Designing a minibinder against an aldehyde-activating protein

A methionine sits on a strand of the target, an aldehyde-activating protein from Alphaproteobacteria, with two phenylalanines of the starting helical binder resting against it. Every structure and verdict here comes from computation, not experiment.

Target: MLRGGCRGGAVTYQIALEDLPASYACHSEDCQTWSGSAFALHAMLPESAICFQGAATTFALNGAERAASEHIGCEACMTRLANRNSAVPGMLILRAGTLVRSREIEPYVHIWTSRKQPWIALPANAQAFHRAPTTAEFQAAVATAAEGRRTTSRSAARPPEKDGETGRIVGALRPPELRE

Starting binder: SREELKRAILEAMRGSRKNRAKEADAFEALDKALREDDVNSRSVSELIFDAFFDFLEERSGGDDDSDELLSDILQ

Predicted structure:
Amino acid sequence: MLRGGCRGGAVTYQIALEDLPASYACHSEDCQTWSGSAFALHAMLPESAICFQGAATTFALNGAERAASEHIGCEACMTRLANRNSAVPGMLILRAGTLVRSREIEPYVHIWTSRKQPWIALPANAQAFHRAPTTAEFQAAVATAAEGRRTTSRSAARPPEKDGETGRIVGALRPPELRE
Amino acid sequence: SREELKRAILEAMRGSRKNRAKEADAFEALDKALREDDVNSRSVSELIFDAFFDFLEERSGGDDDSDELLSDILQ
């Protein structure tokens, strides 16, 4: 069972899953603004899998032209915990940085990297898009990232030929990861 | 099974079942069972993404409107 909560401790939650949920990072300026951070770290989960305790409040954000967005936050310390979109009524988008185990999260995909703060270096094999991907592109990127994780887990896969030293391979320079 | 968990996630996304306590217990039980049989199994993250993509396909039939909806949801 996963756990997390707000900064002040007044709101806690549990997730009825033992593995970290489906995660992605958004580098858009909107996500930078509403997170107050260099990017928003998101995790998808079924809303029925999470239970909140404490003084949580909800508020709507105007400006979503196709679907309403509702945000869940701590009434006492203003930590934003999650949002939901009326287009997918049974899914919650968690602020994954609020998880106790947040340091174990690796996003499957990075989106809006054209707005990424320039000091951030993505992993060399990151699945990344300059803007919002198409549905087909996002699905393919998730599949690629998932296969890469299984390959790494099964064995210490032989690094690429040019990886015989501590050189960095910047994933943003690889054309397939930058397609839009 | 993995298909049962994926189906439960997809049903939750449709919003047709809002009995959250019973659904949470069922997700926990299925997740635990999947991990016990896991070596070649897809992770729970992959199942959540797969259910989300199936939901988007159901809503749009795979047309360009799903791309704009996806963009709104992801942000």

Each mutant is built from and compared with the reference, the best design so far. Replacements are in the binder; the partners they touch are the target's.

1. Q: What does Ala21Pro+Ser45Pro+Phe49Met+Glu57Arg do? Ser45 hydrogen-bonds to Ala22's backbone, Phe49 touches Ala22, Met44, Phe138 and Val142, and the others lack steady partners. A: It is predicted to stabilize the complex and becomes the reference. Pro45 meets Asp19 and Pro21, Met49 keeps the old contacts except Phe138, and Arg57 reaches Thr135 and hydrogen-bonds to Gln139. These new partners may share the credit.

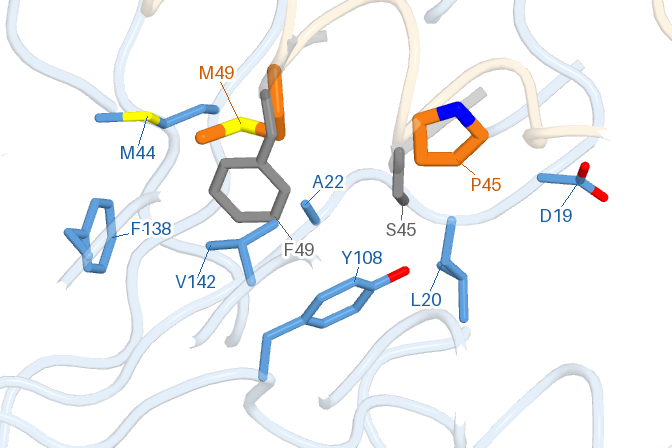
Phe49Met and Ser45Pro near target Asp19, Ala22, Met44 and Val142, with old side chains gray, new ones orange and target residues blue. These views use one predicted model apiece and draw its polar contacts as dashes; the text counts only contacts that most of the models share.

2. Q: Does Glu23Lys matter, where the glutamate rests on Ser48? A: Predicted stability is essentially unchanged, and the reference stays. Lysine only grazes Glu47, Ser48 and Ile50, suggesting that charge here matters little in this pose.

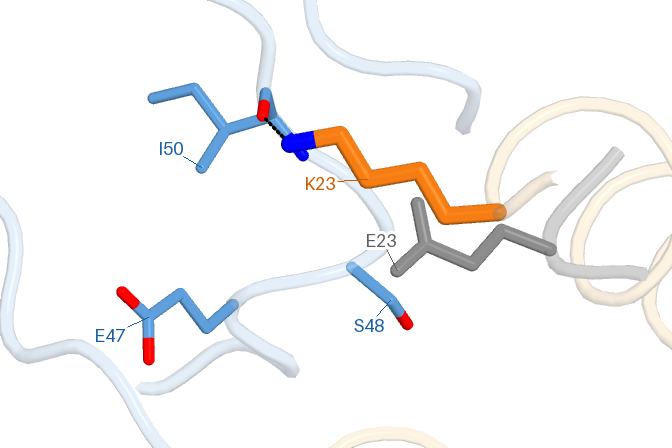
Glu23Lys beside target Glu47, Ser48 and Ile50.

3. Q: How does Glu46Tyr+Arg59Trp+Asp67Asn fare? Glu46 touches Ala146 and pairs with Arg150, Arg59 grazes Ala87 and Pro89, and Asp67 touches Thr134 and hydrogen-bonds to Thr135. A: It is predicted to destabilize the complex greatly. No reliable pose emerges, so blaming the lost carboxylates is conjecture.

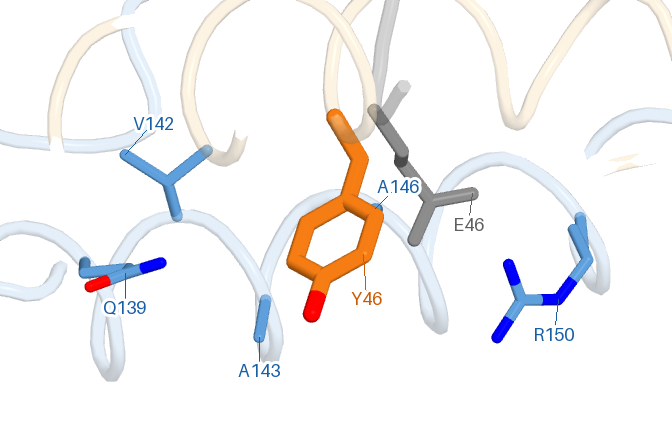
Glu46Tyr near target Val142, Ala146 and Arg150.

4. Q: What about Lys22Asp+Leu30Phe+Asp31Lys? Lys22 has no steady partner, Leu30 brushes Leu17, and Asp31 lies near the like-charged Glu18. A: This mutant takes over as reference, being predicted to stabilize the complex. Phe30 spreads across Ala16, Leu17, Pro46, Ser48 and Ala49, Lys31 meets Ala16, and binder Glu23 gains a hydrogen bond to target Phe52's backbone. Fuller packing and relieved repulsion may both help.

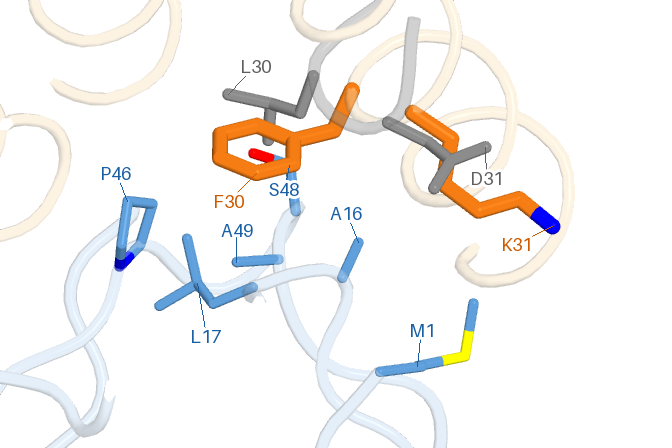
Leu30Phe and Asp31Lys near target Ala16, Leu17, Pro46 and Ala49, with the old binder overlaid on the new pose.

5. Q: What follows from Glu23Val+Phe30Tyr+Glu46Asp+Phe55Lys? Glu23 holds Cys51 and Phe52, Phe30 covers the Ala16 patch, Glu46 meets Ala146 and Arg150, and Phe55 touches Val88 and Pro89. A: Strong destabilization is predicted, and the pose shifts. Val23 loses the hydrogen bond and Tyr30 has no steady partner, perhaps because its hydroxyl suits that largely nonpolar patch poorly. Asp46's salt bridges to Arg149 and Arg150 do not compensate.

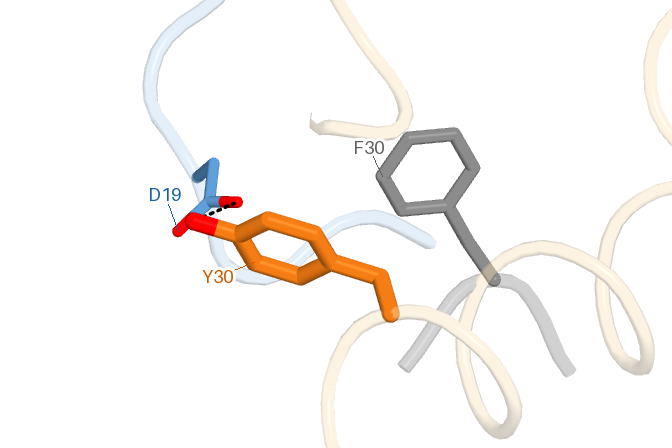
Phe30Tyr with target Asp19, the old binder overlaid on the new pose.

6. Q: And Ala12Val+Glu46Leu+Asp67Glu+Leu69Ile? Ala12 grazes Pro89 and Gly90, Glu46 meets Ala146 and Arg150, Asp67 holds Thr134 and Thr135, and Leu69 touches Ala87. A: The set is predicted to destabilize the complex severely. Leu46 moves to Tyr108, Ile69 loses contact, and Glu67 turns to Arg131 and Ala132. Binder Ser66 also loses its Thr135 hydrogen bond, so a disturbed polar anchor may contribute.

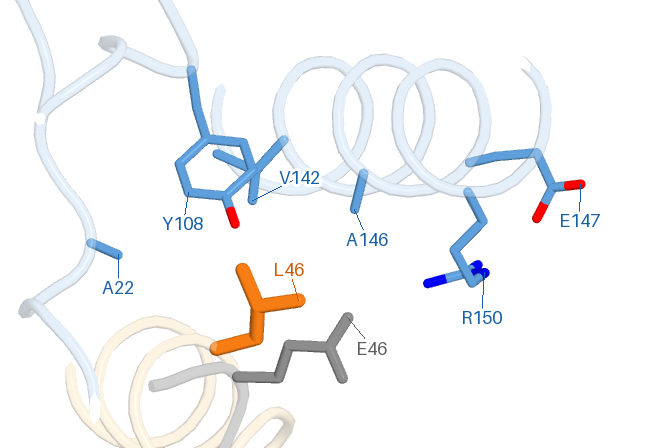
Glu46Leu near target Tyr108, Ala146 and Arg150.

7. Q: What does Arg42Ala do, given that the arginine has no steady partner? A: It is predicted to stabilize the complex and is carried forward. Ala42's backbone hydrogen-bonds to Asp19, and binder Ser41 bonds to the same aspartate. A small side chain probably lets this end of the helix approach the target loop.

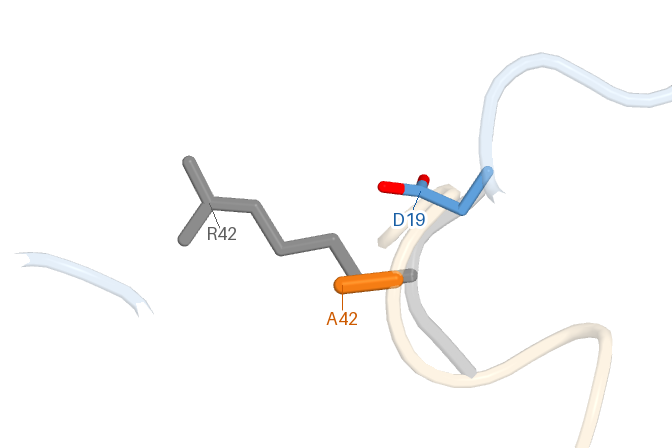
Arg42Ala beside target Asp19.

8. Q: How does Ala42Lys+Arg59Leu+Asp72Val compare? Ala42 bonds to Asp19, Arg59 bonds to Ala87's backbone and touches Val88, and Asp72 grazes Arg66 and Asn85. A: The prediction is a less stable complex. Leu59 keeps only Val88, and Val72 rests on Asn85. The Asp19 bonds from binder positions 41 and 42 vanish, consistent with a long side chain hindering approach.

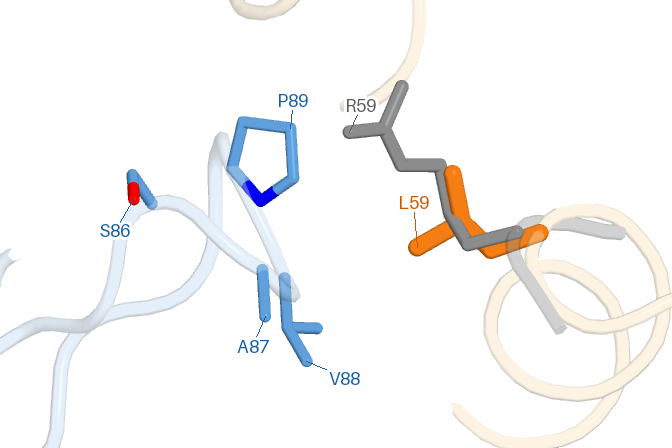
Arg59Leu near target Ala87, Val88 and Pro89.

9. Q: What comes of Phe30Leu+Lys31Arg+Met49Phe+Arg59Lys? Phe30 covers the Ala16 patch, Lys31 touches Ala16, Met49 meets Ala22, Met44 and Val142, and Arg59 holds Ala87 and Val88. A: It is predicted to destabilize the complex sharply. Leu30 retains only Ala49, and Lys59 only Val88. Phe49 adds Ser23, Tyr108 and Phe138, but that wider reach apparently cannot offset losses elsewhere.

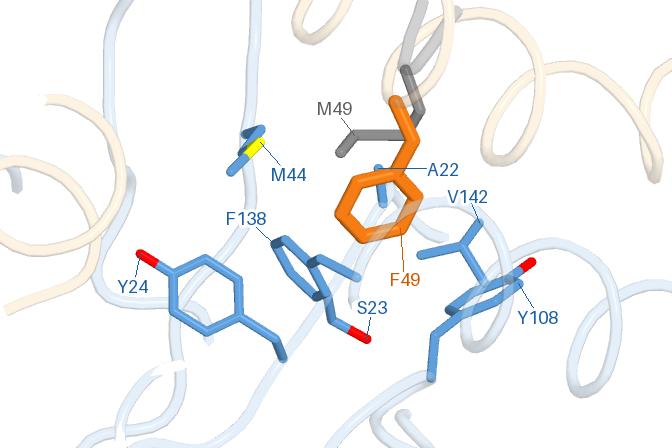
Met49Phe among target Ala22, Met44, Tyr108, Phe138 and Val142.

10. Q: Where does Ala12Val+Glu23Gln+Pro45Ser+Arg59Pro lead? Ala12 grazes Ser48, Glu23 holds Cys51 and Phe52, Pro45 touches Asp19 and Pro21, and Arg59 holds Ala87 and Val88. A: Destabilization is predicted. Gln23 keeps the hydrogen bond and Ser45 forms one to Asp19's backbone, while Val12 and Pro59 lack steady partners. Proline may strain the helix at position 59.

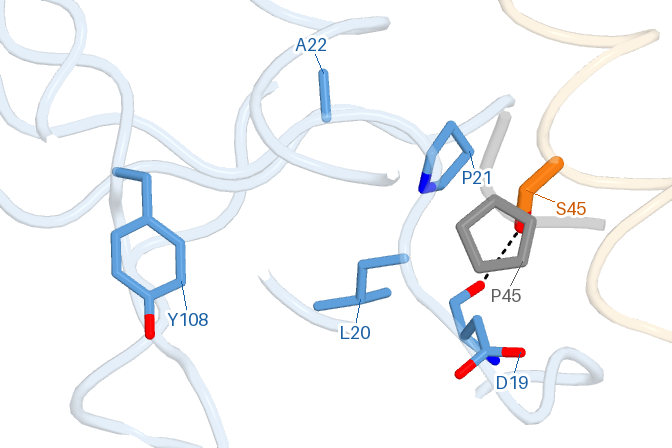
Pro45Ser near target Asp19, Pro21 and Ala22.

11. Q: What does Lys18Gly change, at a position without steady target contact? A: Predicted stability stays about level, so the reference stands. Glycine finds no partner either, suggesting this side chain is dispensable.

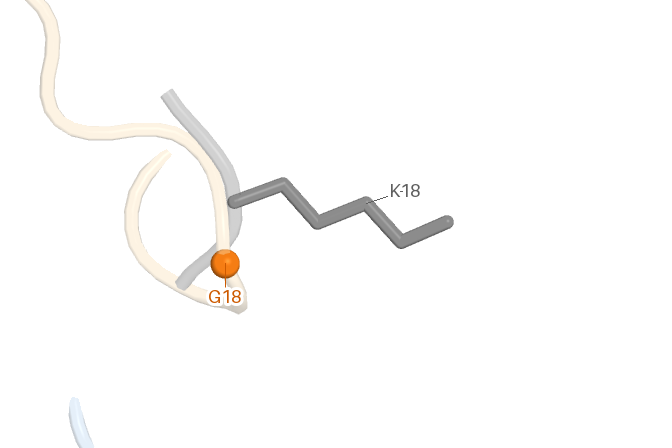
Lys18Gly, with no target residue close enough to draw.

12. Q: What happens with Met13Ala+Met49Ser+Gln75Glu? Met13 touches Pro46 and Met91, Met49 meets Ala22, Met44 and Val142, and Gln75 touches Trp112 and bonds through its backbone to Trp34. A: A large destabilization is predicted. Ala13 and Ser49 merely graze the target, probably leaving nonpolar surface uncovered. Glu75 hydrogen-bonds to Ser28 and Trp112 but sits near the like-charged Asp30.

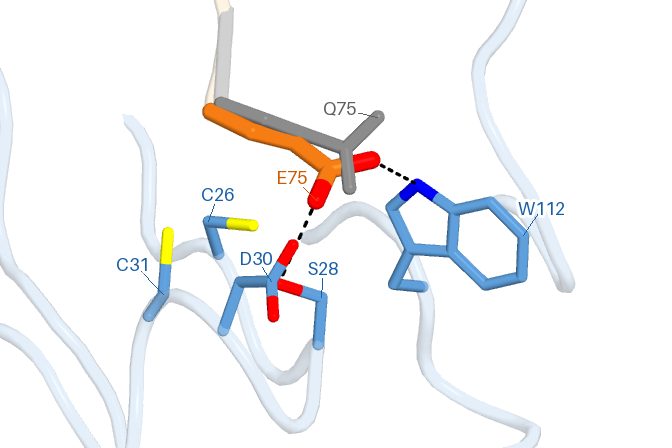
Gln75Glu near target Ser28, Asp30 and Trp112.

13. Q: How about Phe53Met+Ser66Ile+Leu69Val+Leu74Met? Phe53 touches Phe138 and Gln139, Ser66 bonds to Thr135, Leu69 touches Ala87, and Leu74 meets Tyr24, Ile111, Pro133 and Phe138. A: These are predicted to destabilize the complex heavily. Both methionines keep the old partners and add Met44, but Ile66 only rests on Thr135 and Val69 scarcely reaches Val88. The lost hydrogen bonding is one plausible cause.

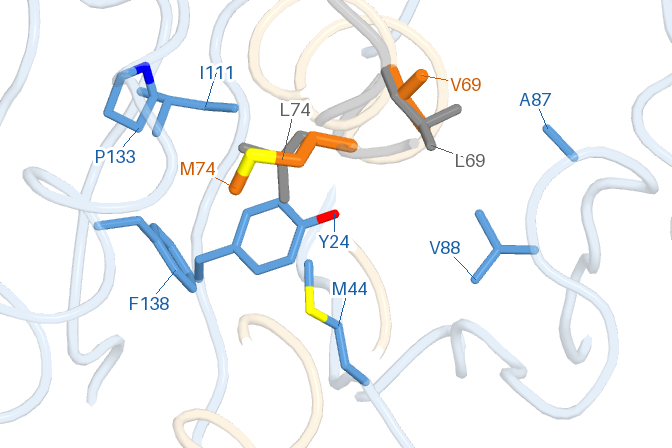
Leu74Met and Leu69Val near target Tyr24, Met44, Val88 and Phe138.

14. Q: Does Ala24Glu have an effect, where alanine has no steady partner? A: It is predicted to be roughly neutral and is not kept. Glutamate only brushes Cys51, probably too peripheral a contact to matter.

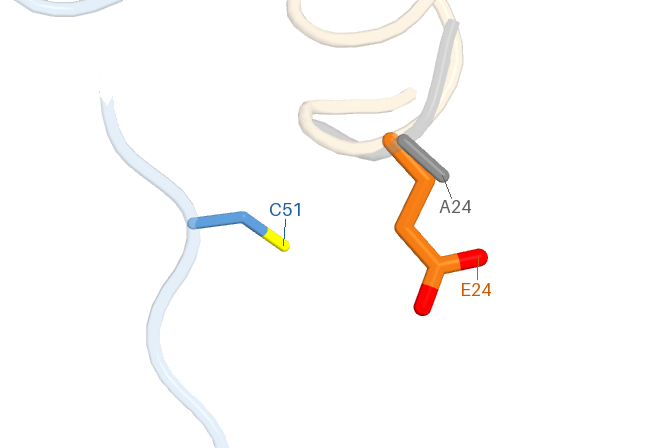
Ala24Glu beside target Cys51.

15. Q: What results from Ser16Asp+Arg59Trp+Asp67Pro+Leu69Phe? Ser16 grazes Pro89 and Gly90, Arg59 holds Ala87 and Val88, Asp67 holds Thr134 and Thr135, and Leu69 touches Ala87. A: The mutant is predicted to destabilize the complex. Asp16 and Trp59 lack steady partners, Phe69 moves to Arg66, and Pro67 keeps only Thr134. Proline cannot reproduce aspartate's bonds to Thr135, which may matter.

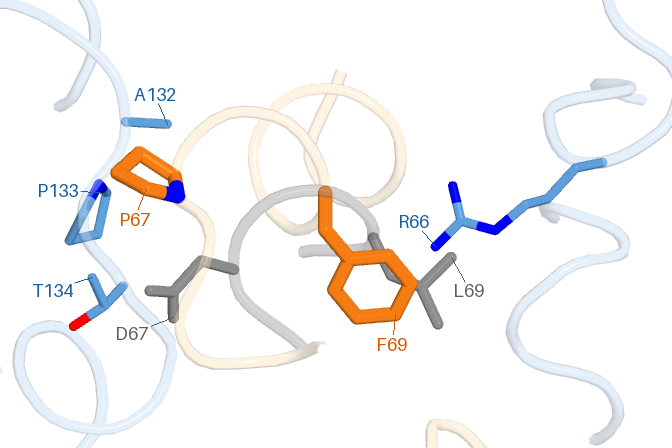
Asp67Pro and Leu69Phe near target Arg66, Pro133 and Thr134, with the old binder overlaid on the new pose.

16. Q: And Ala12Leu+Phe30Ile+Met49Arg+Ile73Leu? Ala12 grazes Ser48, Phe30 covers the Ala16 patch, Met49 meets Ala22, Met44 and Val142, and Ile73 touches Asn85, Val88 and Ile93. A: Predicted stability falls steeply. Ile30 loses contact, Leu73 keeps only Ile93, and the binder's bonds to Asp19 disappear. Arg49 leaves Met44 and bonds to Pro21's backbone, perhaps because charge suits that nonpolar surface poorly.

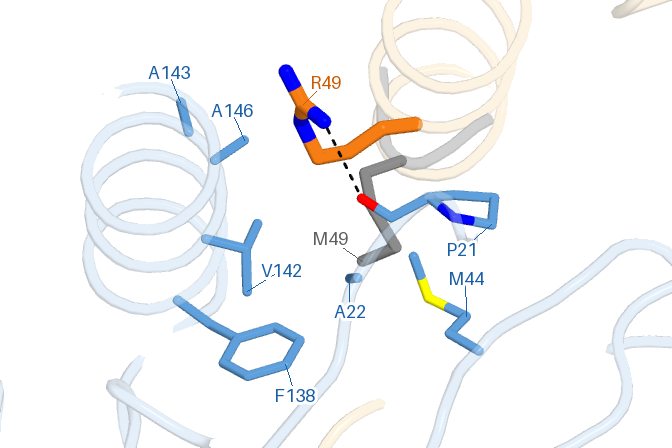
Met49Arg near target Pro21, Met44 and Val142.

17. Q: What does Gly15Lys+Asn19Arg+Arg59Thr+Ile73Val bring? Gly15 and Asn19 lack steady partners, Arg59 holds Ala87 and Val88, and Ile73 touches Asn85, Val88 and Ile93. A: It is predicted to stabilize the complex and becomes the reference. Lys15 and Arg19 find no steady partners, Thr59 just brushes Ala87, and Val73 gives up Ile93, so these contacts do not explain the gain. Binder Arg20's new salt bridge to target Glu70 might contribute, despite nearby Arg84.

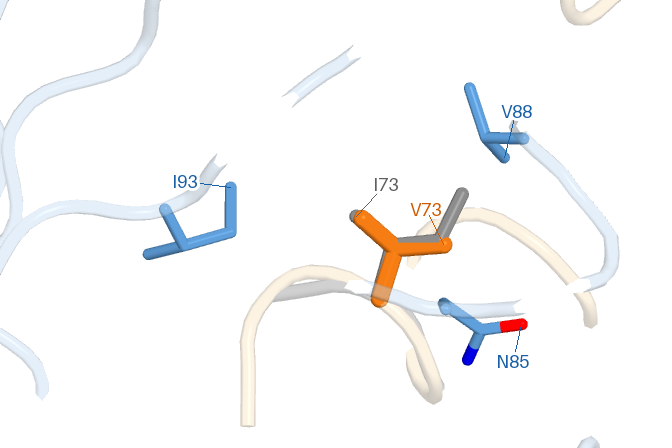
Ile73Val near target Asn85, Val88 and Ile93.

The best design combines mutants 1, 4, 7 and 17. It is predicted to form a far more stable complex than the start, with a confidently modelled interface.

Final binder: SREELKRAILEAMRKSRKRRPDEADAFEAFKKALREDDVNSASVPELIMDAFFDFLRETSGGDDDSDELLSDVLQ

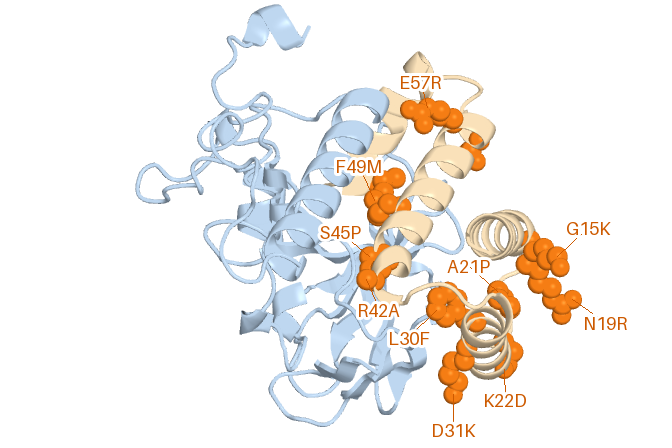
The final complex, target pale blue and binder pale orange, with side chains that differ from the start as orange spheres.

What does this target want? The predictions favor broad nonpolar coverage: binder Phe27 and Phe30 over target Ala16 and Ala49, binder Met49, Phe52 and Leu74 around target Met44, binder Phe53 and Leu70 on target Phe138, and binder Met13 on target Met91. They also favor polar anchors: binder Ser66 and Asp67 at target Thr135, binder Glu23 at target Phe52's backbone, and binder Ser41 with a small residue at 42 beside target Asp19.

In the binder, they argue against replacing Phe30, even with tyrosine, against serine, arginine or phenylalanine at 49, against long basic side chains at 42, and against altering Glu46, Ser66 or Asp67. Positions 18 and 24 look tolerant, and arginine at 59 appears dispensable. Only Arg42Ala gives a predicted gain in isolation; the other preferences rest on grouped replacements or modelled contacts and are less certain.